The target is an anti-sigma factor antagonist from Pseudonocardiaceae, or possibly one domain of that protein. Its binding site combines a surface formed by helices with the loops beside them, and the binder is a nanobody (VHH). Nothing here is measured in a lab: every structure and every outcome is a computed prediction.

Target sequence: MTTATIDAENDGGHVLLRISGEIDLANASVVQDQIFTAIDNDAVRVSIDLTDVTYLDSSGLRVLFTLAGRLKVLQMELDLVVAPVSPVRRVLEMSGFEPLAAVREG

Starting nanobody: QVQLVESGGGLVQAGGSLRLSCAASGSILDLSDMGWYRQAPGKQRELVAAIAIVGKPKYADSVKGRFTLSRDNAKNTVYLQMNSLKPEDTAVYYCNVRNFEDYWGQGTQVTVSS

Predicted starting complex, target first:
């Protein structure tokens, strides 16, 4: 069974979500719902920490694009944290994601 | 629109081997998930093997150690090497390519006789 763990912290309008494990078609919609449930309406900035994500398919990538689009409409800033020399960072570059959100190493 | 053509199926005796091929047209495979599903008569379609954009290939428990998934991006082709075939492996095998859209091949029959 595909599983992901999401830990959320909210500090004065800055929401940090740490995601670990695997995201694929089986759990992508649940992961998306959990992410949006964790983002308060008064948030200004959202950071998504992907450093512990070990498996990501196209459904998981779509969650990130959906997130970026929604946060842009809500005028919330988005940044992603990836591991150094990360396959996730390479996929974000190849898919054209980087203009949509800051991508930094953790 | 992506079109997928499976080949390599057929009739083989138990213990034998087959290599399935799936050639894709149109789409960029580098950013696509690719895999094989199978469906036996009267059963639901089940995942056999998949390779995602990030991570190691995944296999159904029933085929681990016997089947190997590989891909050749230069030829837009994914392969399933099936060794030590059992009668339980008899099914129609479908190639699947998924990016933001979901594409399926027409299926290729694999029949394993005892």
């Amino acid at each position: 069974m595909t599983t992901a763990t999401i830990d959320a912290e909210n500090d004065g309008g800055h929401v940090l979500l740490r995601i670990s494990g695997e995201i694929d078609l089986a759990n992508a919609s649940v992961v998306q719902d959990q992410i949006f449930t964790a983002i308060d309406n008064d948030a200004v900035r959202v950071s998504i920490d992907l450093t512990d994500v070990t498996y990501l398919d196209s459904s998981g990538l779509r969650v990130l694009f959906t997130l970026a689009g929604r946060l842009k409409v809500l005028q919330m800033e988005l940044d992603l944290v990836v591991a150094p020399v990360s396959p996730v960072r390479r996929v974000l570059e190849m898919s054209g994601f980087e203009p949509l959100a800051a991508v930094r190493e953790g | 629109q992506v079109q997928l053509v499976e080949s390599g199926g057929g009739l083989v005796q138990a213990g034998g081997s087959l290599r399935l091929s799936c050639a894709a047209s149109g789409s960029i495979l580098d950013l696509s998930d690719m895999g094989w599903y199978r469906q036996a008569p009267g059963k639901q379609r089940e995942l056999v093997a998949a390779i995602a954009i990030v991570g190691k290939p995944k296999y159904a428990d029933s085929v681990k150690g016997r089947f190997t998934l590989s891909r050749d991006n230069a030829k837009n082709t994914v392969y399933l090497q099936m060794n030590s075939l059992k009668p339980e492996d008899t099914a129609v095998y479908y190639c699947n390519v998924r990016n933001f859209e979901d594409y399926w091949g027409q299926g290729t029959q694999v029949t394993v006789s005892s």

Residues are numbered sequentially along each chain, not by an antibody scheme. The target offers a hydrophobic patch (L56, L61, P87, V88, V91, M94), a polar stretch (D57, S58, S59), an acidic pair near Y55 (E22, D24), and a helix face bearing R62 and F65. The starting nanobody meets these with all three of its binding loops, CDR1, CDR2 and CDR3. Each round makes substitutions in the parent sequence, meaning the best design up to that point, and is compared with it.

Round 1 makes I53Q/V54F/G55S in CDR2 and scores far below the parent sequence. In the parent, the binder's I53 and V54 cover much of the hydrophobic patch, and V54 forms a backbone hydrogen bond with target L56, while G55 only grazes the surface. The variant has no reliable predicted pose. A polar glutamine or a bulky ring may suit the patch poorly, but the three changes cannot be separated.

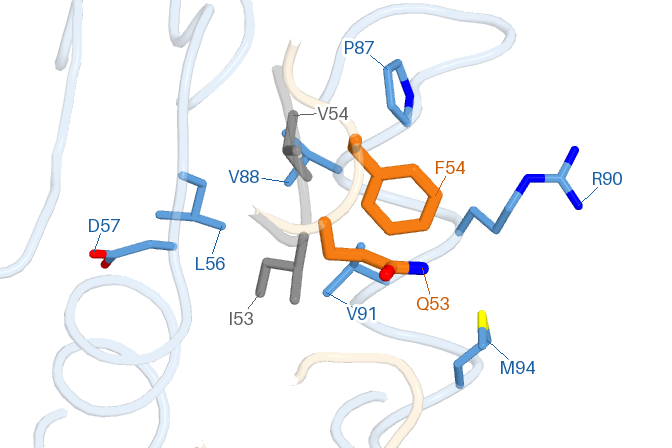
V54F and I53Q overlaid on the parent's pose near target L56, P87, V88 and V91, with old side chains gray, new ones orange and target residues blue. In every panel, a dashed line is a polar contact in that particular model; the description keeps to bonds found in a majority of the models.

Round 2, D33S/G55Y/R98G, scores far below the parent. The binder's D33, in CDR1, lies against target D57 and hydrogen bonds to S58, whereas G55 and CDR3's R98 make only glancing contact. The variant cannot be placed with confidence. Serine may be too short to keep the hydrogen bonds, and adding or removing a glycine can reshape a loop.

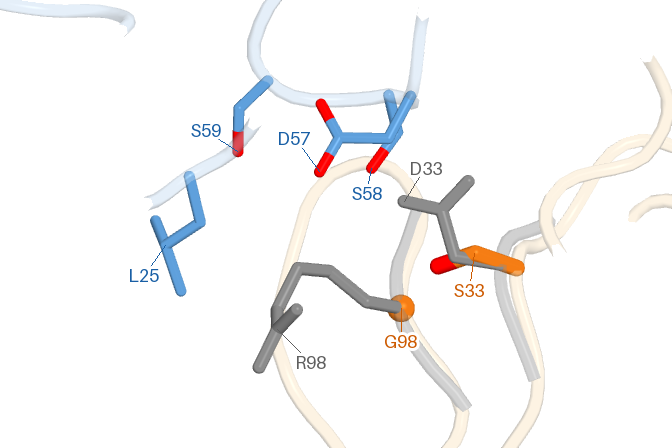
D33S and R98G overlaid on the parent's pose beside target L25, D57, S58 and S59.

Round 3 tests F100L in CDR3, which scores below the parent. The phenylalanine rests on target R62 and F65; leucine loses F65 and hardly reaches R62. A flat ring can lie along both an arginine and another ring, which probably explains its advantage. Elsewhere, binder D30 gains a salt bridge to target R90 and binder V54 loses touch with target V91.

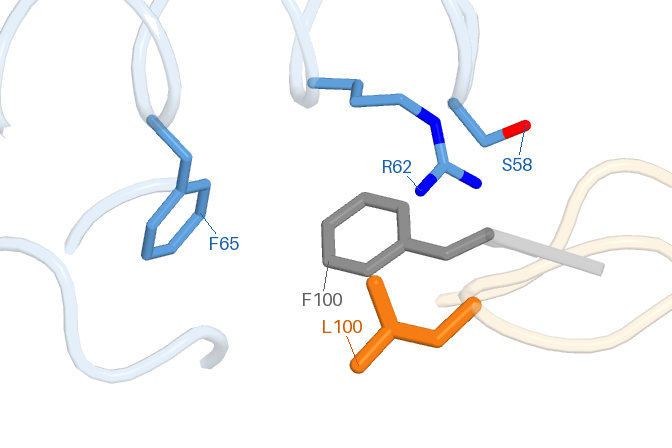
F100L with target S58, R62 and F65.

With D33R/K58E/R98Q, round 4 scores far below the parent and yields no dependable pose. The binder's K58, in CDR2, had formed salt bridges with target E22 and D24, so a glutamate there would face two like charges. Arginine at 33 might seem a good partner for target D57, but it is much longer than the aspartate that bonds to S58. Either change could hurt, as could losing the charge at 98.

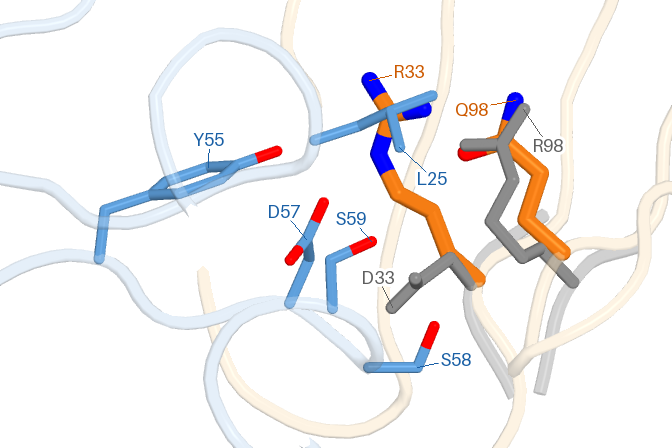
D33R and R98Q overlaid on the parent's pose near target Y55, D57, S58 and S59.

In round 5, K58R scores level with the parent, which is kept. Arginine makes the same salt bridges to target E22 and D24 and the same contact with Y55, so either positive side chain appears to serve. The shifts at binder D30 and V54 seen in round 3 recur here at no apparent cost, suggesting that the earlier drop came from losing the ring.

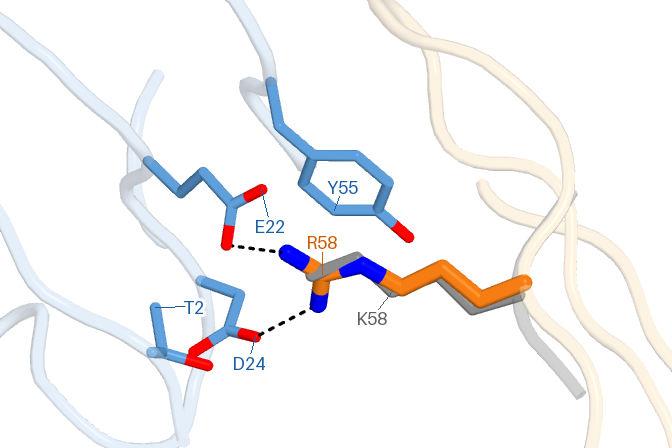
K58R with target T2, E22, D24 and Y55.

Round 6 changes CDR1 with D30A/L31V/D33L and scores far below the parent. The binder's D30 and L31 had both touched target M94, with L31 also reaching S95. The variant's pose is too uncertain to read. Leucine cannot reproduce D33's side-chain hydrogen bonding to target S58, though shortening the other two residues may matter as well.

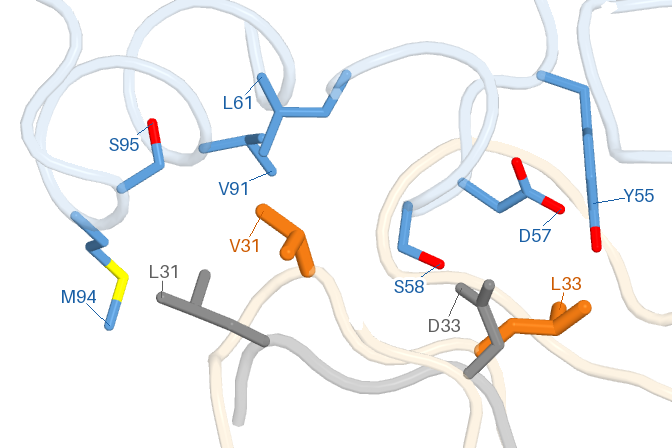
D33L and L31V near target D57, S58, M94 and S95.

Round 7 combines M34L/K58R/D102T and scores above the parent, so all three are carried forward. Binder positions 34 and 102 have no steady target contact before or after, and R58 keeps the lysine's partners. What changes is the binder's R98, which now forms a salt bridge with target D57 and hydrogen bonds to S58 and S59. Since K58R alone made no difference, the other substitutions may help by repositioning CDR3, but neither is tested alone.

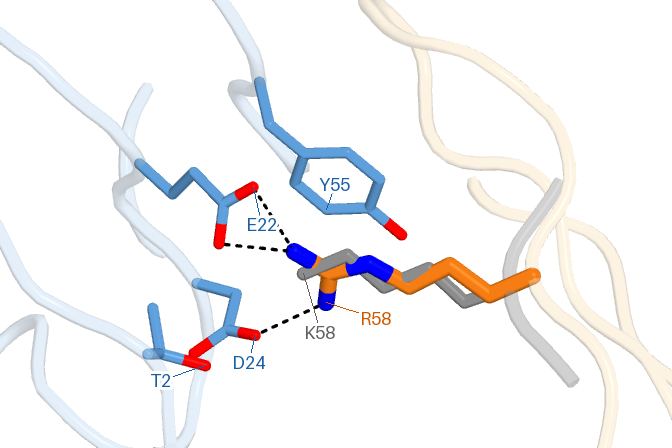
K58R beside target E22, D24 and Y55.

V54L, in round 8, scores above the parent and replaces it. Leucine keeps the backbone hydrogen bond to target L56 and the contacts with L56, P87 and V88, while extending to the target's V53, T54 and Y55. The longer hydrophobic side chain plausibly fills this spot more fully. CDR1 shifts too: D30 exchanges target M94 for a salt bridge with R90, and L31 leaves target S95.

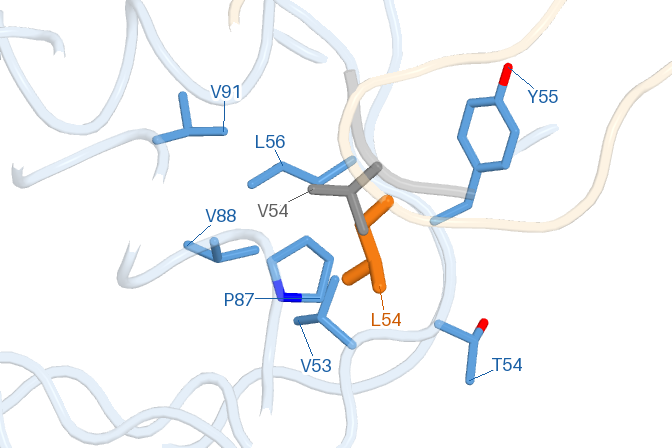
V54L among target V53, T54, Y55, L56, P87 and V88.

Round 9 makes D30A, which scores below the parent. Alanine cannot form the salt bridge to target R90 and only brushes V91, and the neighbouring binder residue L31 loses its own contact with V91. In this parent, the aspartate seems to help hold CDR1 against the edge of the site.

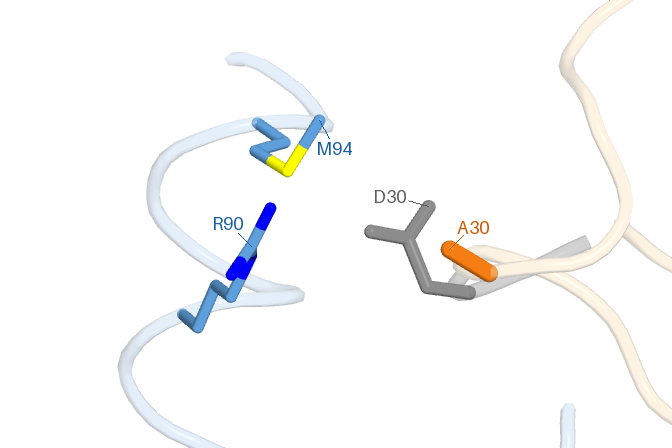
D30A with target R90 and M94.

Round 10, G55V/R58W/R98H, scores far below the parent, with no trustworthy pose. Both binder arginines had salt bridges, R58 to target E22 and D24 and R98 to target D57. Tryptophan is uncharged and histidine is shorter and mostly neutral, so both anchors are probably lost. Valine may also strain the CDR2 backbone where glycine sat.

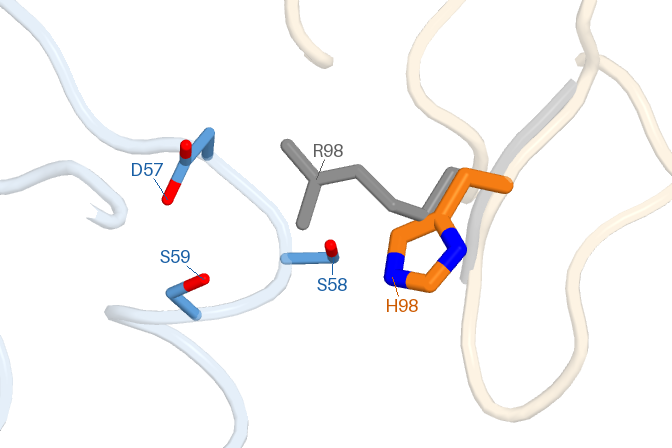
R98H overlaid on the parent's pose beside target D57, S58 and S59.

Round 11 introduces A52F, and the design scores far below the parent. The binder's alanine, in CDR2, sits directly against target Y55 and D57. This substitution alone leaves the complex without a convincing pose, most likely because there is room for a methyl group but not for a ring.

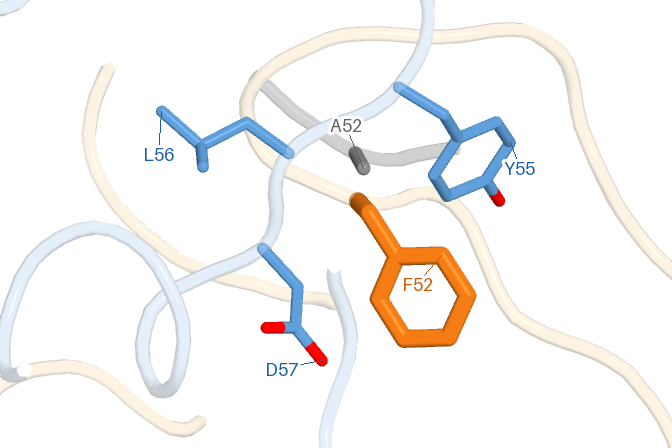
A52F next to target Y55, L56 and D57.

L54R, in round 12, scores far below the parent, and the prediction no longer settles on a pose. The leucine had nestled among target L56, P87 and V88. Arginine would bring a long, charged side chain into largely nonpolar surroundings, a likely reason why this position accepts valine and leucine but not arginine.

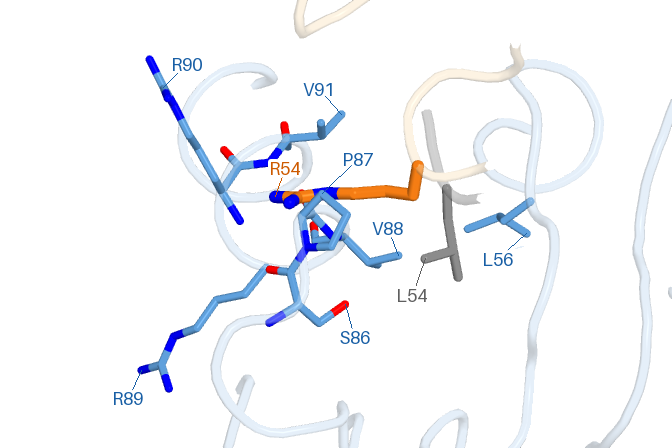
L54R overlaid on the parent's pose near target L56, P87, V88 and R90.

For round 13, D33S/A52W/K56I scores far below the parent and again gives no reliable pose. Tryptophan is larger still than the phenylalanine tried at binder position 52, so crowding against target Y55 and D57 could be explanation enough. That leaves the effects of replacing D33, which bonds to target S58, and K56, which skims target Y55, unresolved.

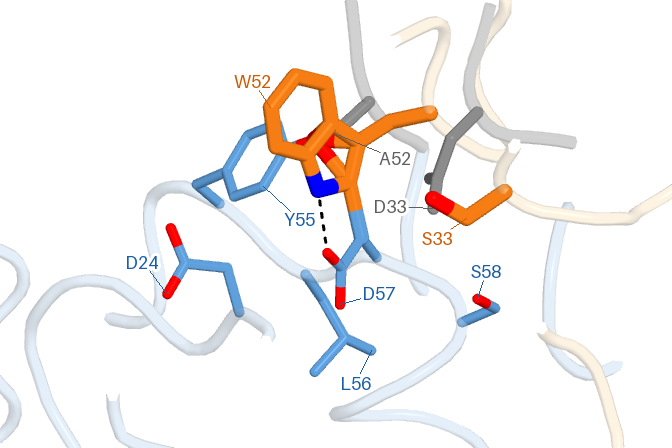
A52W and D33S near target Y55, D57 and S58.

Round 14 makes I53L/L54V/K56P in CDR2, scores above the parent and becomes the new parent sequence. The binder's L53 keeps isoleucine's backbone hydrogen bond to target L56 and its contacts with D57, L61 and V91, and adds S58. Returning to valine at 54 gives up the extra reach of round 8, and P56 only grazes target T54 and Y55. Binder R98 gains contact with target L25, while D30 loses R90 and L31 loses V91, so those CDR1 contacts are evidently dispensable here. A better fit at 53 or a loop stiffened by proline could account for the gain, but no variant isolates either.

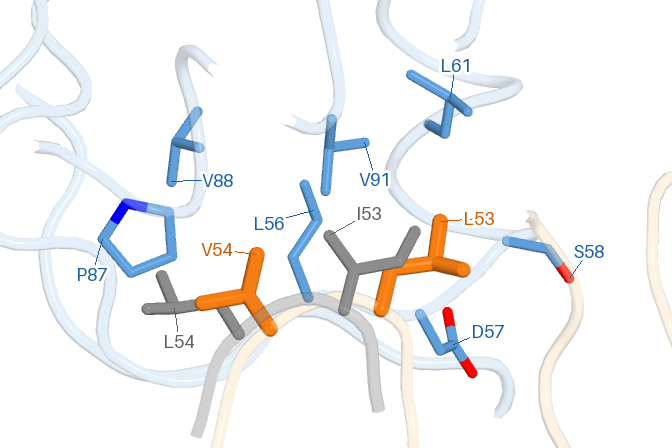
L54V and I53L with target L56, S58, L61, P87, V88 and V91.

In round 15, L53F scores far below the parent. Phenylalanine touches the same target residues as leucine and keeps the backbone hydrogen bond. Elsewhere, binder V54 picks up target Y55 and binder R98 loses target L25. These small changes do not explain so large a drop, though the ring may simply fit less comfortably.

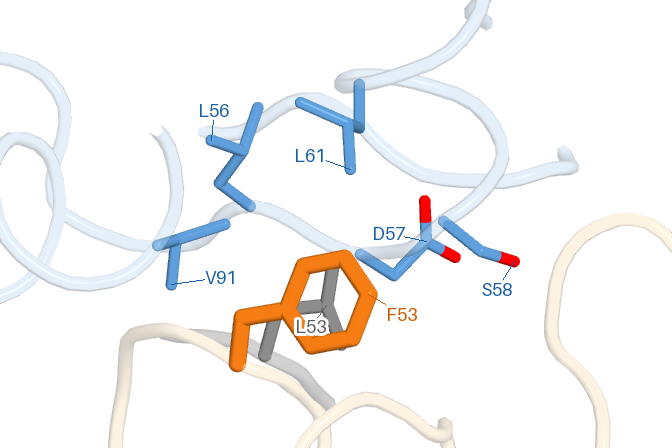
L53F among target L56, D57, S58, L61 and V91.

Round 16 tests R98L, which scores far below the parent. The arginine had touched target L25, paired with D57 and hydrogen bonded to S58 and S59. Leucine makes no steady target contact, and binder V54's new contact with target Y55 does not compensate. This single substitution points to R98 as a major anchor, with a reach and charge suited to the polar stretch.

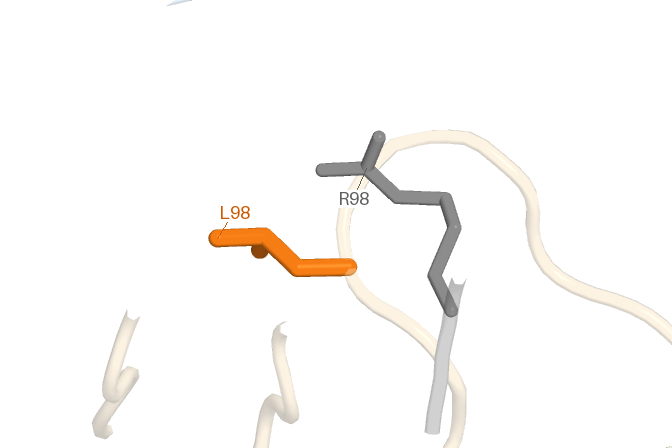
R98L, with the parent binder overlaid on the variant's pose and no target residues drawn.

The best design overall comes from round 14. It carries M34L/I53L/K56P/K58R/D102T, scores far above the starting nanobody and has a confidently predicted interface.

Its sequence: QVQLVESGGGLVQAGGSLRLSCAASGSILDLSDLGWYRQAPGKQRELVAAIALVGPPRYADSVKGRFTLSRDNAKNTVYLQMNSLKPEDTAVYYCNVRNFETYWGQGTQVTVSS

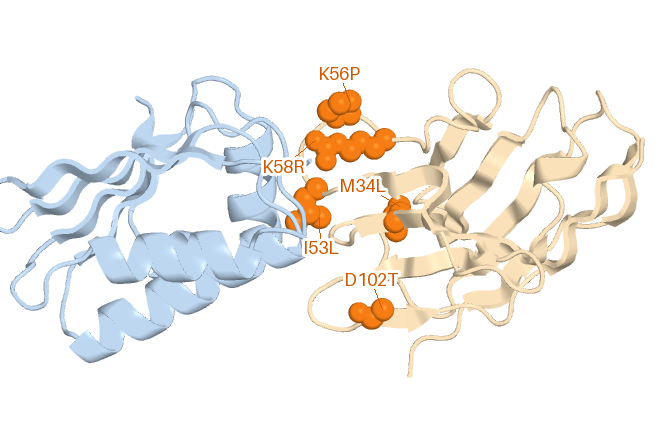
The final complex, with the target pale blue, the binder pale orange and side chains that differ from the start as orange spheres.

The predictions favor a binder that covers the target's hydrophobic patch with medium-sized aliphatic side chains: leucine or isoleucine at binder position 53 and valine or leucine at 54, with their backbones hydrogen bonded to target L56. Around this core they favor a small residue at 52, arginine at 98 for target D57, S58 and S59, lysine or arginine at 58 for target E22 and D24, and phenylalanine at 100 for target R62 and F65.

In CDR1, D30 and L31 line the edge of the patch, and D30 helps in the one parent where it is tested alone. Binder D33 and G55 are sensible to keep, although they are only ever replaced alongside other residues. The clearest things to avoid, according to the predictions, are aromatic bulk at binder positions 52 and 53, an arginine pushed into the hydrophobic patch at 54, and loss of the arginine at 98.